The target is a bacterial DsrE family protein. Its binding site is a mostly helical surface where acidic side chains lie among hydrophobic ones, and the binder is a nanobody.

Target sequence: MTKQVSDSIFIIWSSSDPEVAHNLALMYGHNAMSQNWWKRVRFIIWGPSAKLTAEDIDIQIKIKEMMASGVDVWACRACSENYDVSDELESLGINVLFVGKPVTEMLKSGWRQLTF

Starting nanobody: EVQLLESGGGEVQPGGSLRLSCAASGFTFSTYAMSWYRQAPGKQREWVSTISSSGLTVYAESVKGRFTISRDNAKNTLYLQMSSLRAEDTAVYYCAAMEKKTSYSPLTTEKSYDYWGQGTLVTVKP

Predicted starting complex, target first:
């Protein structure tokens, strides 16, 4: 028997600090999936992290490795358009969408949450 | 003058292996991200793999587990070790170089890359 909501986490990554990206957000997001800590991991680039992603090749590599491990990677469309990086993020395979309603639904349905 | 010169292409049977090399000159190799792209006949050129200046690697899903990218900064050379080759791997393989942090630079977008080689043909035959 499985508790679907207890097996799912979504991670909001907002910080523009590369040290937060490498040592916290991307590290946890990747390990959470690759070590089977969660059955579903959703990673949401929300804020100035969108600009950092479009600029930094090492971060892009880690995001693609995280996607390859099974993490769903999303980015906030409003933020991505504000920084004019929507095309760049989509070219990396990131799902760019309006995240407010889906985030609300995940919170109400009992997903666990971390923010960096 | 910047040059990227691919070599090591050839004909191979399914399941076989090849090692591609890309000799670089005219720029500071160790500070550039390096990628392999490939173009099958009649198709768009597609991203295969990237190795960053810090040595991080990433692969297209279609080649993950079969191809290994590496670099030797002392020899200014990029490599692609290909194994378990399949017919769909038949393509001209190009190396490309991207300067770190010159602009928005998605590694999977051809416009991000400053320099391109002329390509080496890999043919996987039945």
């Amino acid at each position: 028997m499985t508790k679907q909501v207890s097996d799912s986490i979504f991670i909001i990554w907002s910080s523009s600090d590369p040290e937060v990206a490498h040592n916290l957000a991307l590290m946890y997001g990747h390990n959470a999936m690759s070590q089977n800590w969660w059955k579903r991991v959703r990673f949401i680039i929300w804020g100035p992290s969108a600009k950092l992603t479009a600029e930094d090749i090492d971060i892009q590599i880690k995001i693609k490795e995280m996607m390859a491990s099974g993490v769903d990677v999303w980015a906030c469309r409003a933020c991505s358009e504000n920084y004019d990086v929507s095309d760049e993020l989509e070219s990396l395979g990131i799902n760019v969408l309006f995240v407010g309603k889906p985030v609300t639904e995940m919170l109400k349905s009992g997903w666990r949450q971390l923010t960096f | 003058e910047v040059q990227l010169l691919e070599s090591g292409g050839g004909e191979v049977q399914p399941g076989g292996s090849l090692r591609l090399s890309c000799a670089a000159s005219g720029f500071t190799f160790s500070t550039y991200a390096m990628s392999w792209y490939r173009q099958a006949p009649g198709k768009q050129r597609e991203w295969v793999s990237t190795i960053s200046s810090s040595g991080l690697t990433v692969y297209a899903e279609s080649v993950k587990g079969r191809f290994t990218i590496s670099r030797d900064n002392a020899k200014n050379t990029l490599y692609l070790q290909m194994s378990s080759l399949r017919a769909e791997d038949t393509a001209v393989y190009y190396c490309a170089a991207m300067e770190k942090k010159t602009s928005y630079s998605p590694l999977t977008t051809e416009k991000s890359y400053d320099y391109w080689g002329q390509g080496t043909l890999v043919t996987v035959k039945p």

At the outset, CDR2 lies against target D58, I61, K62, K64 and E65, while CDR3 reaches from target A54 and I57 across to E88, S91 and L92. Numbering is sequential along each chain, not by an antibody scheme. All structures and binding outcomes here are computed predictions, and none has been measured. Edits always refer to the binder and are made on the reference, the best design so far.

## Design 1: L56F

Q: In CDR2, L56 rests against target D58, I61 and K62. What is your call on L56F: keep, cut or indifferent?

A: Cut; predicted binding worsens. Phenylalanine touches the same three residues, but target E65 loses both its contact with binder V58 and its salt bridge to the binder's framework K64. The larger ring may nudge its neighbours out of place.

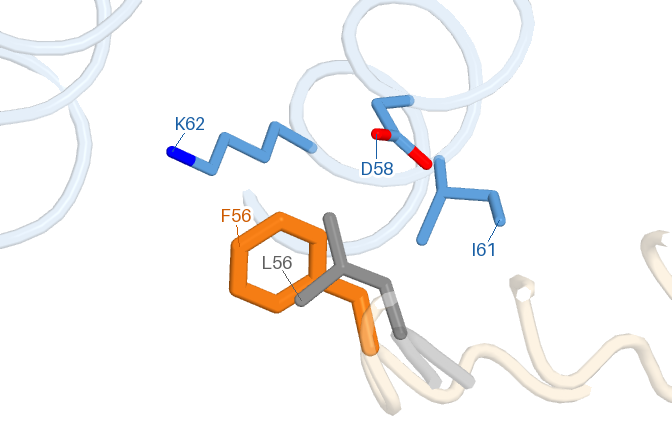
L56F beside target D58, I61 and K62, with the old side chain gray, the new one orange and target residues blue. Dashes in these pictures mark polar contacts in a single prediction; some don't hold up in repeat predictions, and the text doesn't count them.

## Design 2: S52Y/P106D/T108V

Q: Binder S52 hydrogen-bonds to target D58, and binder P106 lies against target E88 and L92. Binder T108 touches target K64 and bonds to the S91 backbone. By your best estimate, does S52Y/P106D/T108V strengthen, weaken or preserve binding?

A: It weakens it greatly, by this estimate. No reliable pose emerges, so contacts cannot explain the loss. Crowding by tyrosine, an acid near target E88 and removal of the threonine hydroxyl are all possible causes.

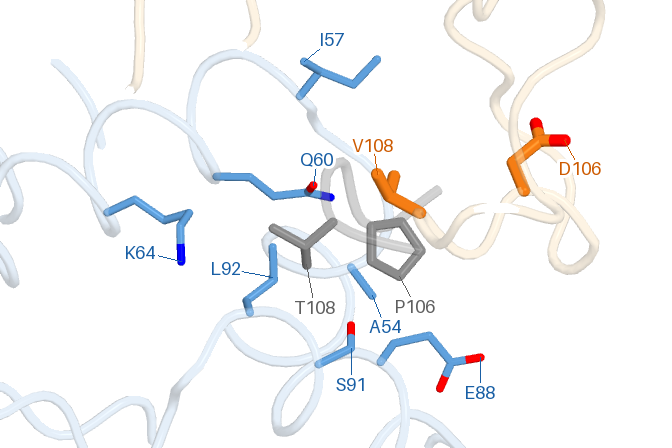
P106D and T108V overlaid on the reference pose, near target K64, E88, S91 and L92.

## Design 3: Y104K

Q: In CDR3, Y104 contacts target K51, A54, E55, V85 and E88 and hydrogen-bonds to the Y83 backbone. If we swap in Y104K, does the binder hold on any differently?

A: Yes, it is predicted to hold on better. Lysine still touches target A54 and E88, forms salt bridges with D84 and E88, and bonds to the D84 backbone. A flexible, positive side chain probably suits this acidic patch better than a broad ring does. This design becomes the reference.

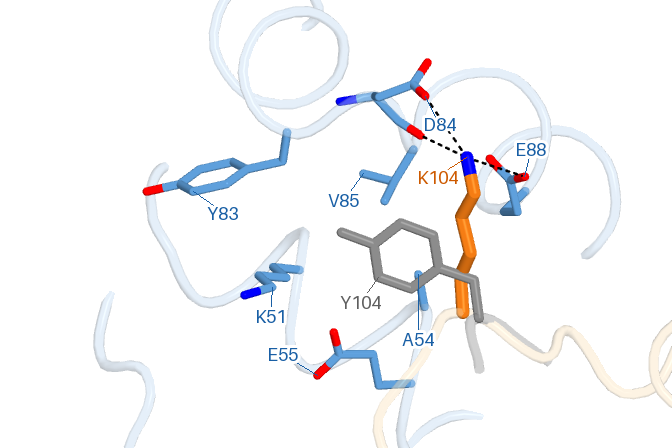
Y104K among target A54, E55, Y83, D84, V85 and E88.

## Design 4: S52M/M98W/K104H

Q: Binder S52 bonds to target D58, binder M98 touches target I57, and binder K104 pairs with target D84 and E88. Keep, cut or indifferent for S52M/M98W/K104H?

A: Cut; modelled binding is far worse, and the binder cannot be placed with confidence. Histidine is shorter than lysine and mostly neutral, so it probably gives up the salt bridges, though the added bulk at the other two positions could matter as much.

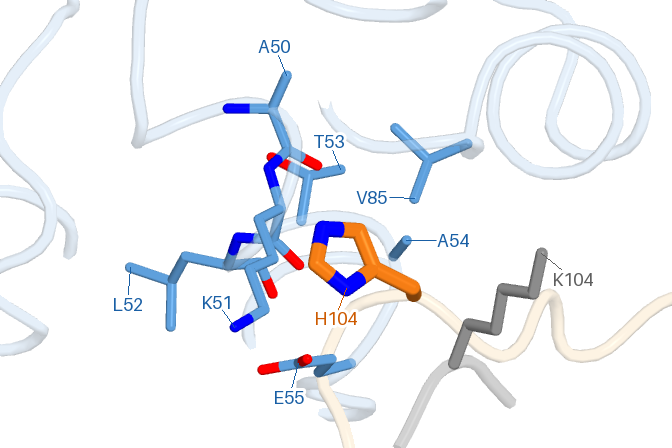
K104H laid onto the reference pose, near target K51, A54, E55 and V85.

## Design 5: V58H

Q: In CDR2, V58 sits against target I61, K64 and E65. Would you estimate that V58H strengthens, weakens or preserves binding?

A: It weakens it sharply, according to the prediction. Histidine gains a hydrogen bond to target E65 but leaves I61, and the binder's framework W47 loses contact with target K64. The new polar bond seems a poor trade for compact hydrophobic packing.

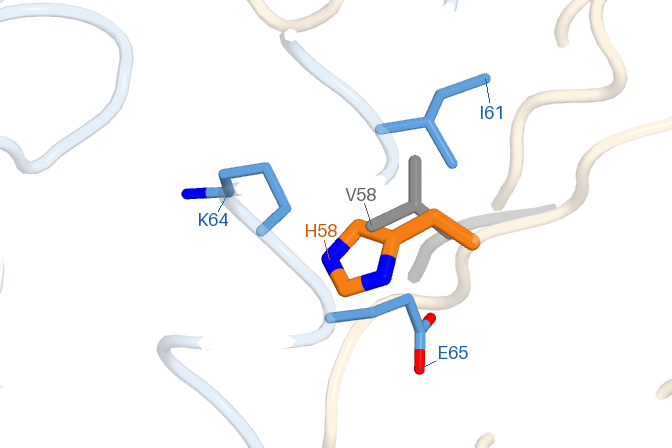
V58H beside target I61, K64 and E65.

## Design 6: A33I/S103F/P106N

Q: In CDR1, A33 touches target I57. Binder S103 grazes target A54 and E55, and binder P106 rests on target E88 and L92. Does A33I/S103F/P106N change the binder's hold?

A: Yes, it is expected to lose much of its hold. Isoleucine still meets target I57, and phenylalanine reaches target K51 and V85. Asparagine touches target L92 and bonds to S91 and the E88 backbone. These contacts do not explain the loss, and no single edit can be blamed.

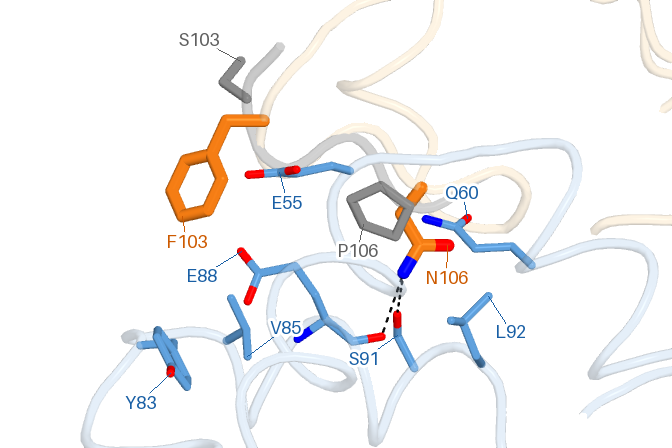
P106N and S103F near target E55, V85, E88, S91 and L92.

## Design 7: T108G

Q: In the reference, T108 of CDR3 hydrogen-bonds to both the backbone and the side chain of target S91. Give me a call on T108G: keep, cut or indifferent?

A: Cut; computed binding worsens. Glycine makes no lasting contact. Binder W47 and V58 leave target K64, and binder K64 loses its salt bridge to target E65. New contacts, from binder K100 to target D58 and binder L107 to target K64, do not compensate. A side chain here probably helps seat the loop, which glycine may leave too flexible.

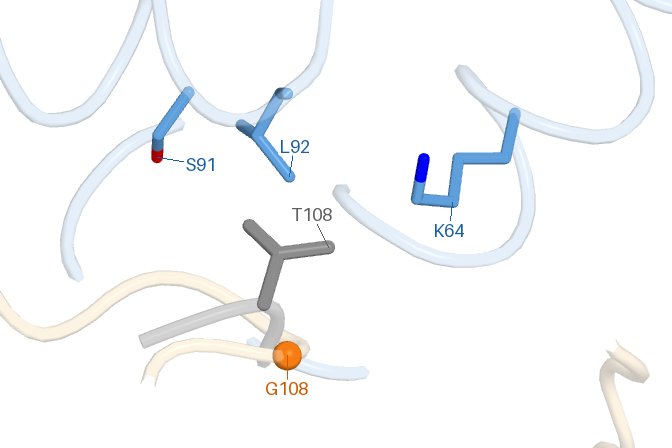
T108G beside target K64, S91 and L92.

## Design 8: G55D/T57A/P106S

Q: In CDR2, G55 has no stable contact and T57 only brushes target I61 and E65. Binder P106 lies on target E88 and L92. What is your estimate for G55D/T57A/P106S: stronger, weaker or preserved binding?

A: Stronger, by this estimate, and all three edits enter the reference. Serine stays against target E88 and gives up L92 while adding a hydrogen bond to S91. Binder S105 gains a bond to the target A54 backbone, and the two CDR2 positions remain peripheral. A small polar residue may let CDR3 settle better, but P106S is not tested alone.

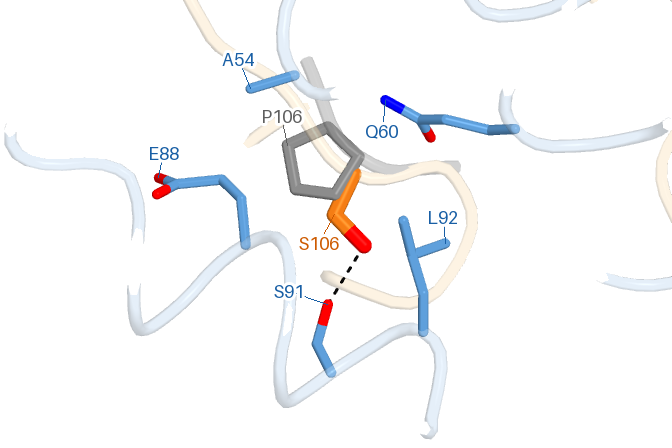
P106S among target A54, Q60, E88, S91 and L92.

## Design 9: T102R/S105G/T108M

Q: Binder T102 grazes target E55, and binder S105 bonds to target A54 and Q60. Binder T108 touches target K64 and bonds to the S91 backbone. With T102R/S105G/T108M swapped in, is the hold any different?

A: Not really; it is predicted to be about the same, so the reference stands. Arginine only skims target E55, and glycine keeps both main-chain bonds while losing the serine's side-chain bond. Methionine lies against target S91 and L92, and binder W47 leaves target K64. Packing may substitute for hydrogen bonding at 108, although the edits could also offset one another.

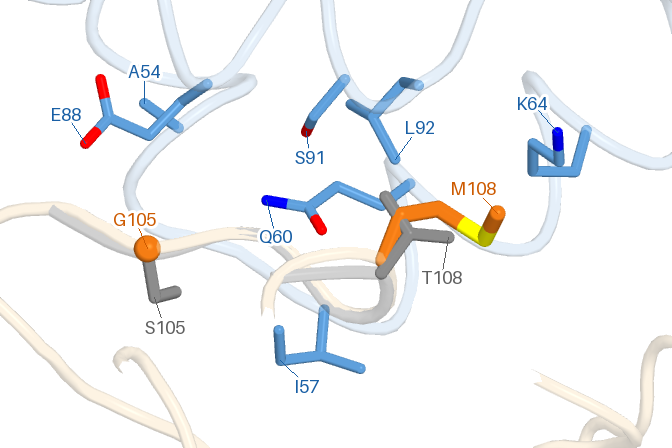
S105G and T108M near target A54, Q60, K64, S91 and L92.

## Design 10: T109S

Q: In CDR3, T109 hydrogen-bonds to target S91. Is T109S a keep, a cut or indifferent?

A: Indifferent; predicted binding is flat, and threonine stays. Serine makes only faint contact with target S91, suggesting that this bond adds little, perhaps because binder S106 and T108 already engage that residue.

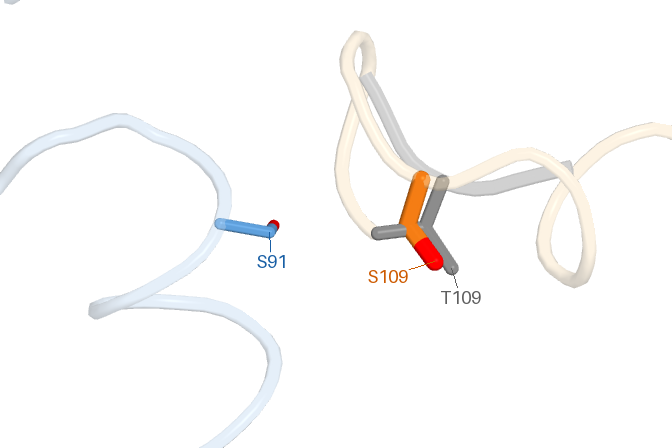
T109S beside target S91.

## Design 11: E99D

Q: In CDR3, E99 makes no consistent contact with the target. Do you expect E99D to strengthen, weaken or preserve binding?

A: It preserves it, by this estimate, and the reference is unchanged. Aspartate also stays clear of the target, although binder S105 loses one bond to the target A54 backbone. Shortening a noncontacting side chain while keeping its charge apparently matters little.

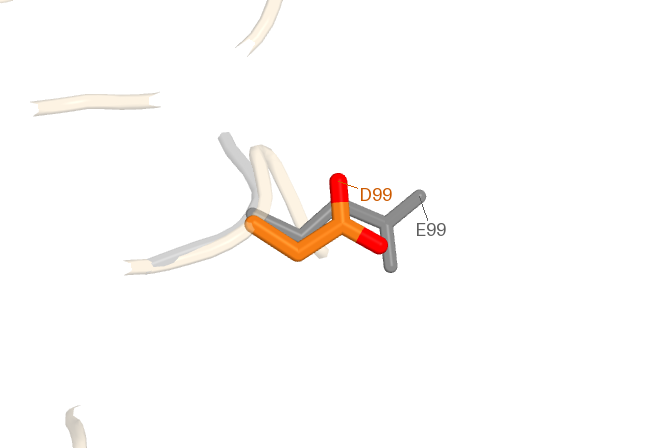
E99D, with no target residue near enough to be drawn.

## Design 12: S52R/V58T/K104R

Q: Binder S52 bonds to target D58, and binder V58 touches target I61. Binder K104 pairs with target D84 and lies along V85 and E88. If we swap in S52R/V58T/K104R, does the hold change?

A: Yes, the modelled hold is far weaker, with no trustworthy pose to inspect. Arginine may be too large at 52, threonine puts a polar group by target I61, and arginine at 104 keeps the charge but changes its geometry. These effects cannot be separated.

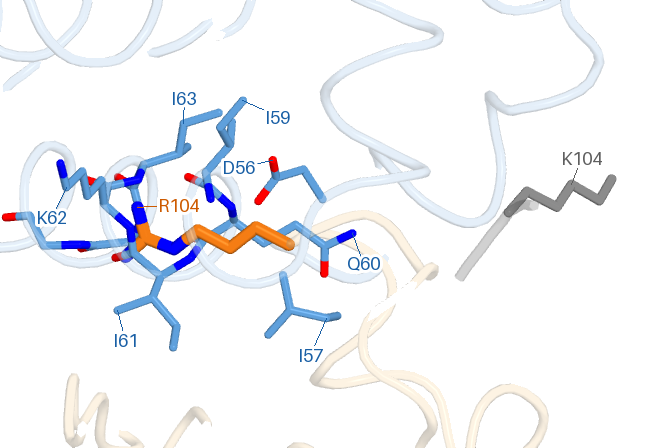
K104R superimposed on the reference pose, with target residues including D56, I57, Q60, I61 and K64.

## Design 13: M98I/E99D/K101R

Q: In CDR3, M98 touches target I57, while binder E99 and K101 have no stable target partners. What is your call on M98I/E99D/K101R: keep, cut or indifferent?

A: Keep; predicted binding improves, and all three edits join the reference. Isoleucine still meets target I57, aspartate grazes it, and arginine rests against target D56. Binder K100 and T102 gain backbone-to-backbone bonds with target I57 and E55, respectively. Binder T50 reaches target I61, while binder S52, S54 and L56 all release target D58. Closer main-chain pairing plausibly outweighs that loss. E99D is neutral alone, which points toward the other edits or the combination.

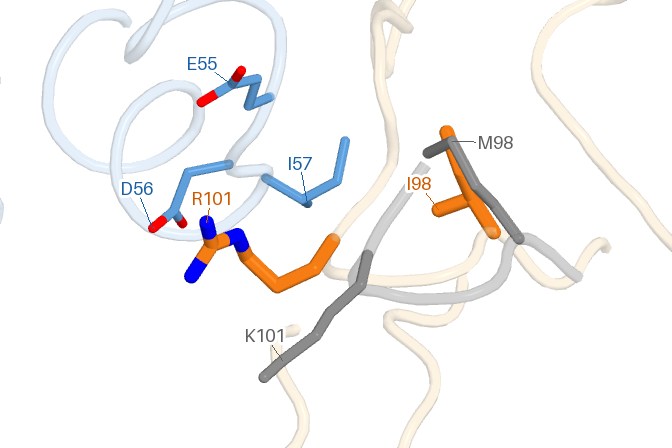
K101R and M98I beside target E55, D56 and I57.

## Design 14: T102F

Q: Binder T102 now pairs its backbone with that of target E55. By your best estimate, does T102F strengthen, weaken or preserve binding?

A: It weakens it, by this estimate. Phenylalanine loses the backbone bond and merely brushes target E55. Binder K100, R101 and T50 lose their respective contacts with target I57, D56 and I61, while CDR2 returns to target D58. The ring appears to undo the new loop arrangement.

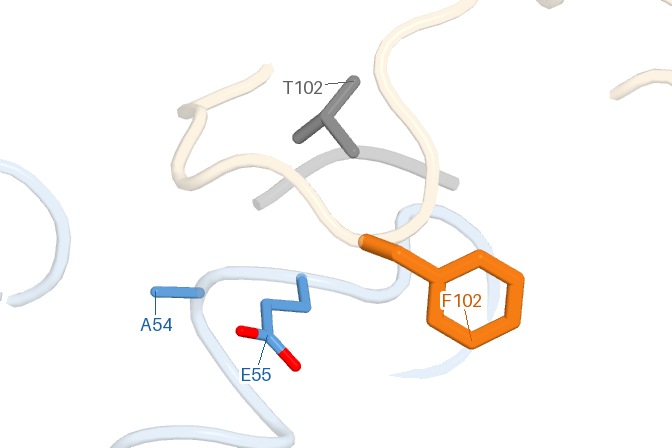
T102F beside target A54 and E55.

## Design 15: T102L

Q: The reference still has T102, bonded through its backbone to target E55. Does the binder hold on any differently with T102L?

A: Yes, it is predicted to hold on far less well. Leucine lies against target E55 without the backbone bond. Binder K100 again loses its bond to target I57, and binder R101 leaves target D56. Small, beta-branched threonine may support a loop shape that larger hydrophobic residues disturb. The contacts do not show why leucine fares worse than phenylalanine.

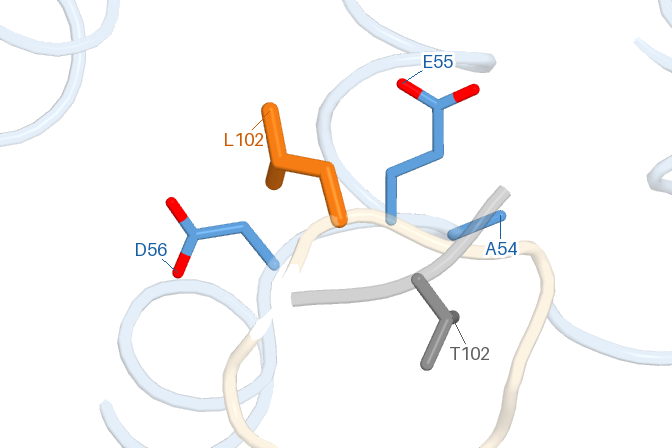
T102L beside target A54, E55 and D56.

## Design 16: S105G

Q: Binder S105 uses its main chain to bond to the target A54 backbone and to target Q60. Keep, cut or indifferent for S105G?

A: Indifferent; computed binding is essentially level, and serine stays. Glycine retains both bonds, which need no side chain and probably explain the tolerance. Binder R101 leaves target D56, while binder L56 and V58 gain contact with target E65, and binder K100 with target D58.

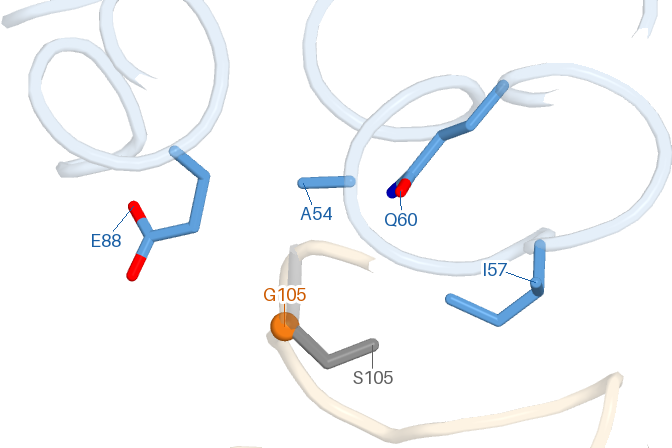
S105G among target A54, I57, Q60 and E88.

## What this target wants

The best design overall is design 13, which carries G55D/T57A/M98I/E99D/K101R/Y104K/P106S. Its predicted binding is far better than that of the starting nanobody, and its interface is modelled with confidence.

Final sequence: EVQLLESGGGEVQPGGSLRLSCAASGFTFSTYAMSWYRQAPGKQREWVSTISSSDLAVYAESVKGRFTISRDNAKNTLYLQMSSLRAEDTAVYYCAAIDKRTSKSSLTTEKSYDYWGQGTLVTVKP

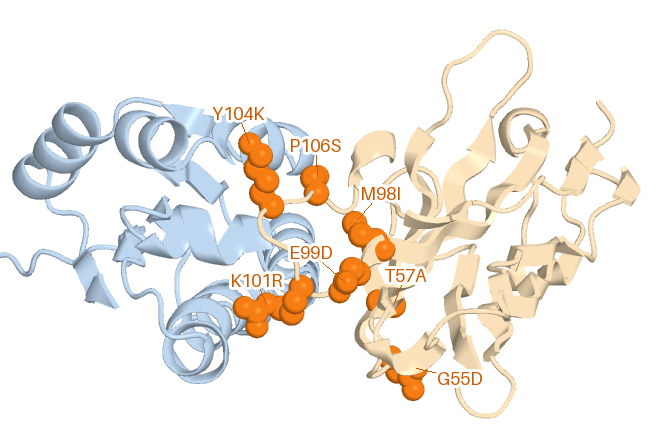
The final complex, with the target pale blue, the binder pale orange and side chains that differ from the start as orange spheres.

The predictions favor a CDR3 that lays its main chain along the target, with binder K100, T102, S105 and L107 making backbone bonds to target I57, E55, A54 and Q60. Threonine is preferred at 102, while serine or glycine serves at 105. The clearest single-edit gain is lysine at 104, facing the acidic target D84 and E88. Small hydroxyl residues at binder 106, 108 and 109 surround target S91, although the bond from 109 appears dispensable.

The favored design also covers the target's hydrophobic residues with modest side chains: binder I98 meets target I57, and binder T50, L56, V58 and L107 gather around target I61. Binder W47 lies against target K64 nearby.

The predictions argue against phenylalanine at binder 56, histidine at 58, large hydrophobic residues at 102 and glycine at 108. Every design that enlarges binder S52 lacks a reliable pose, though each carries other edits too. Extra contacts alone do not ensure better predicted binding, especially when they cost backbone pairing or packing against target I61.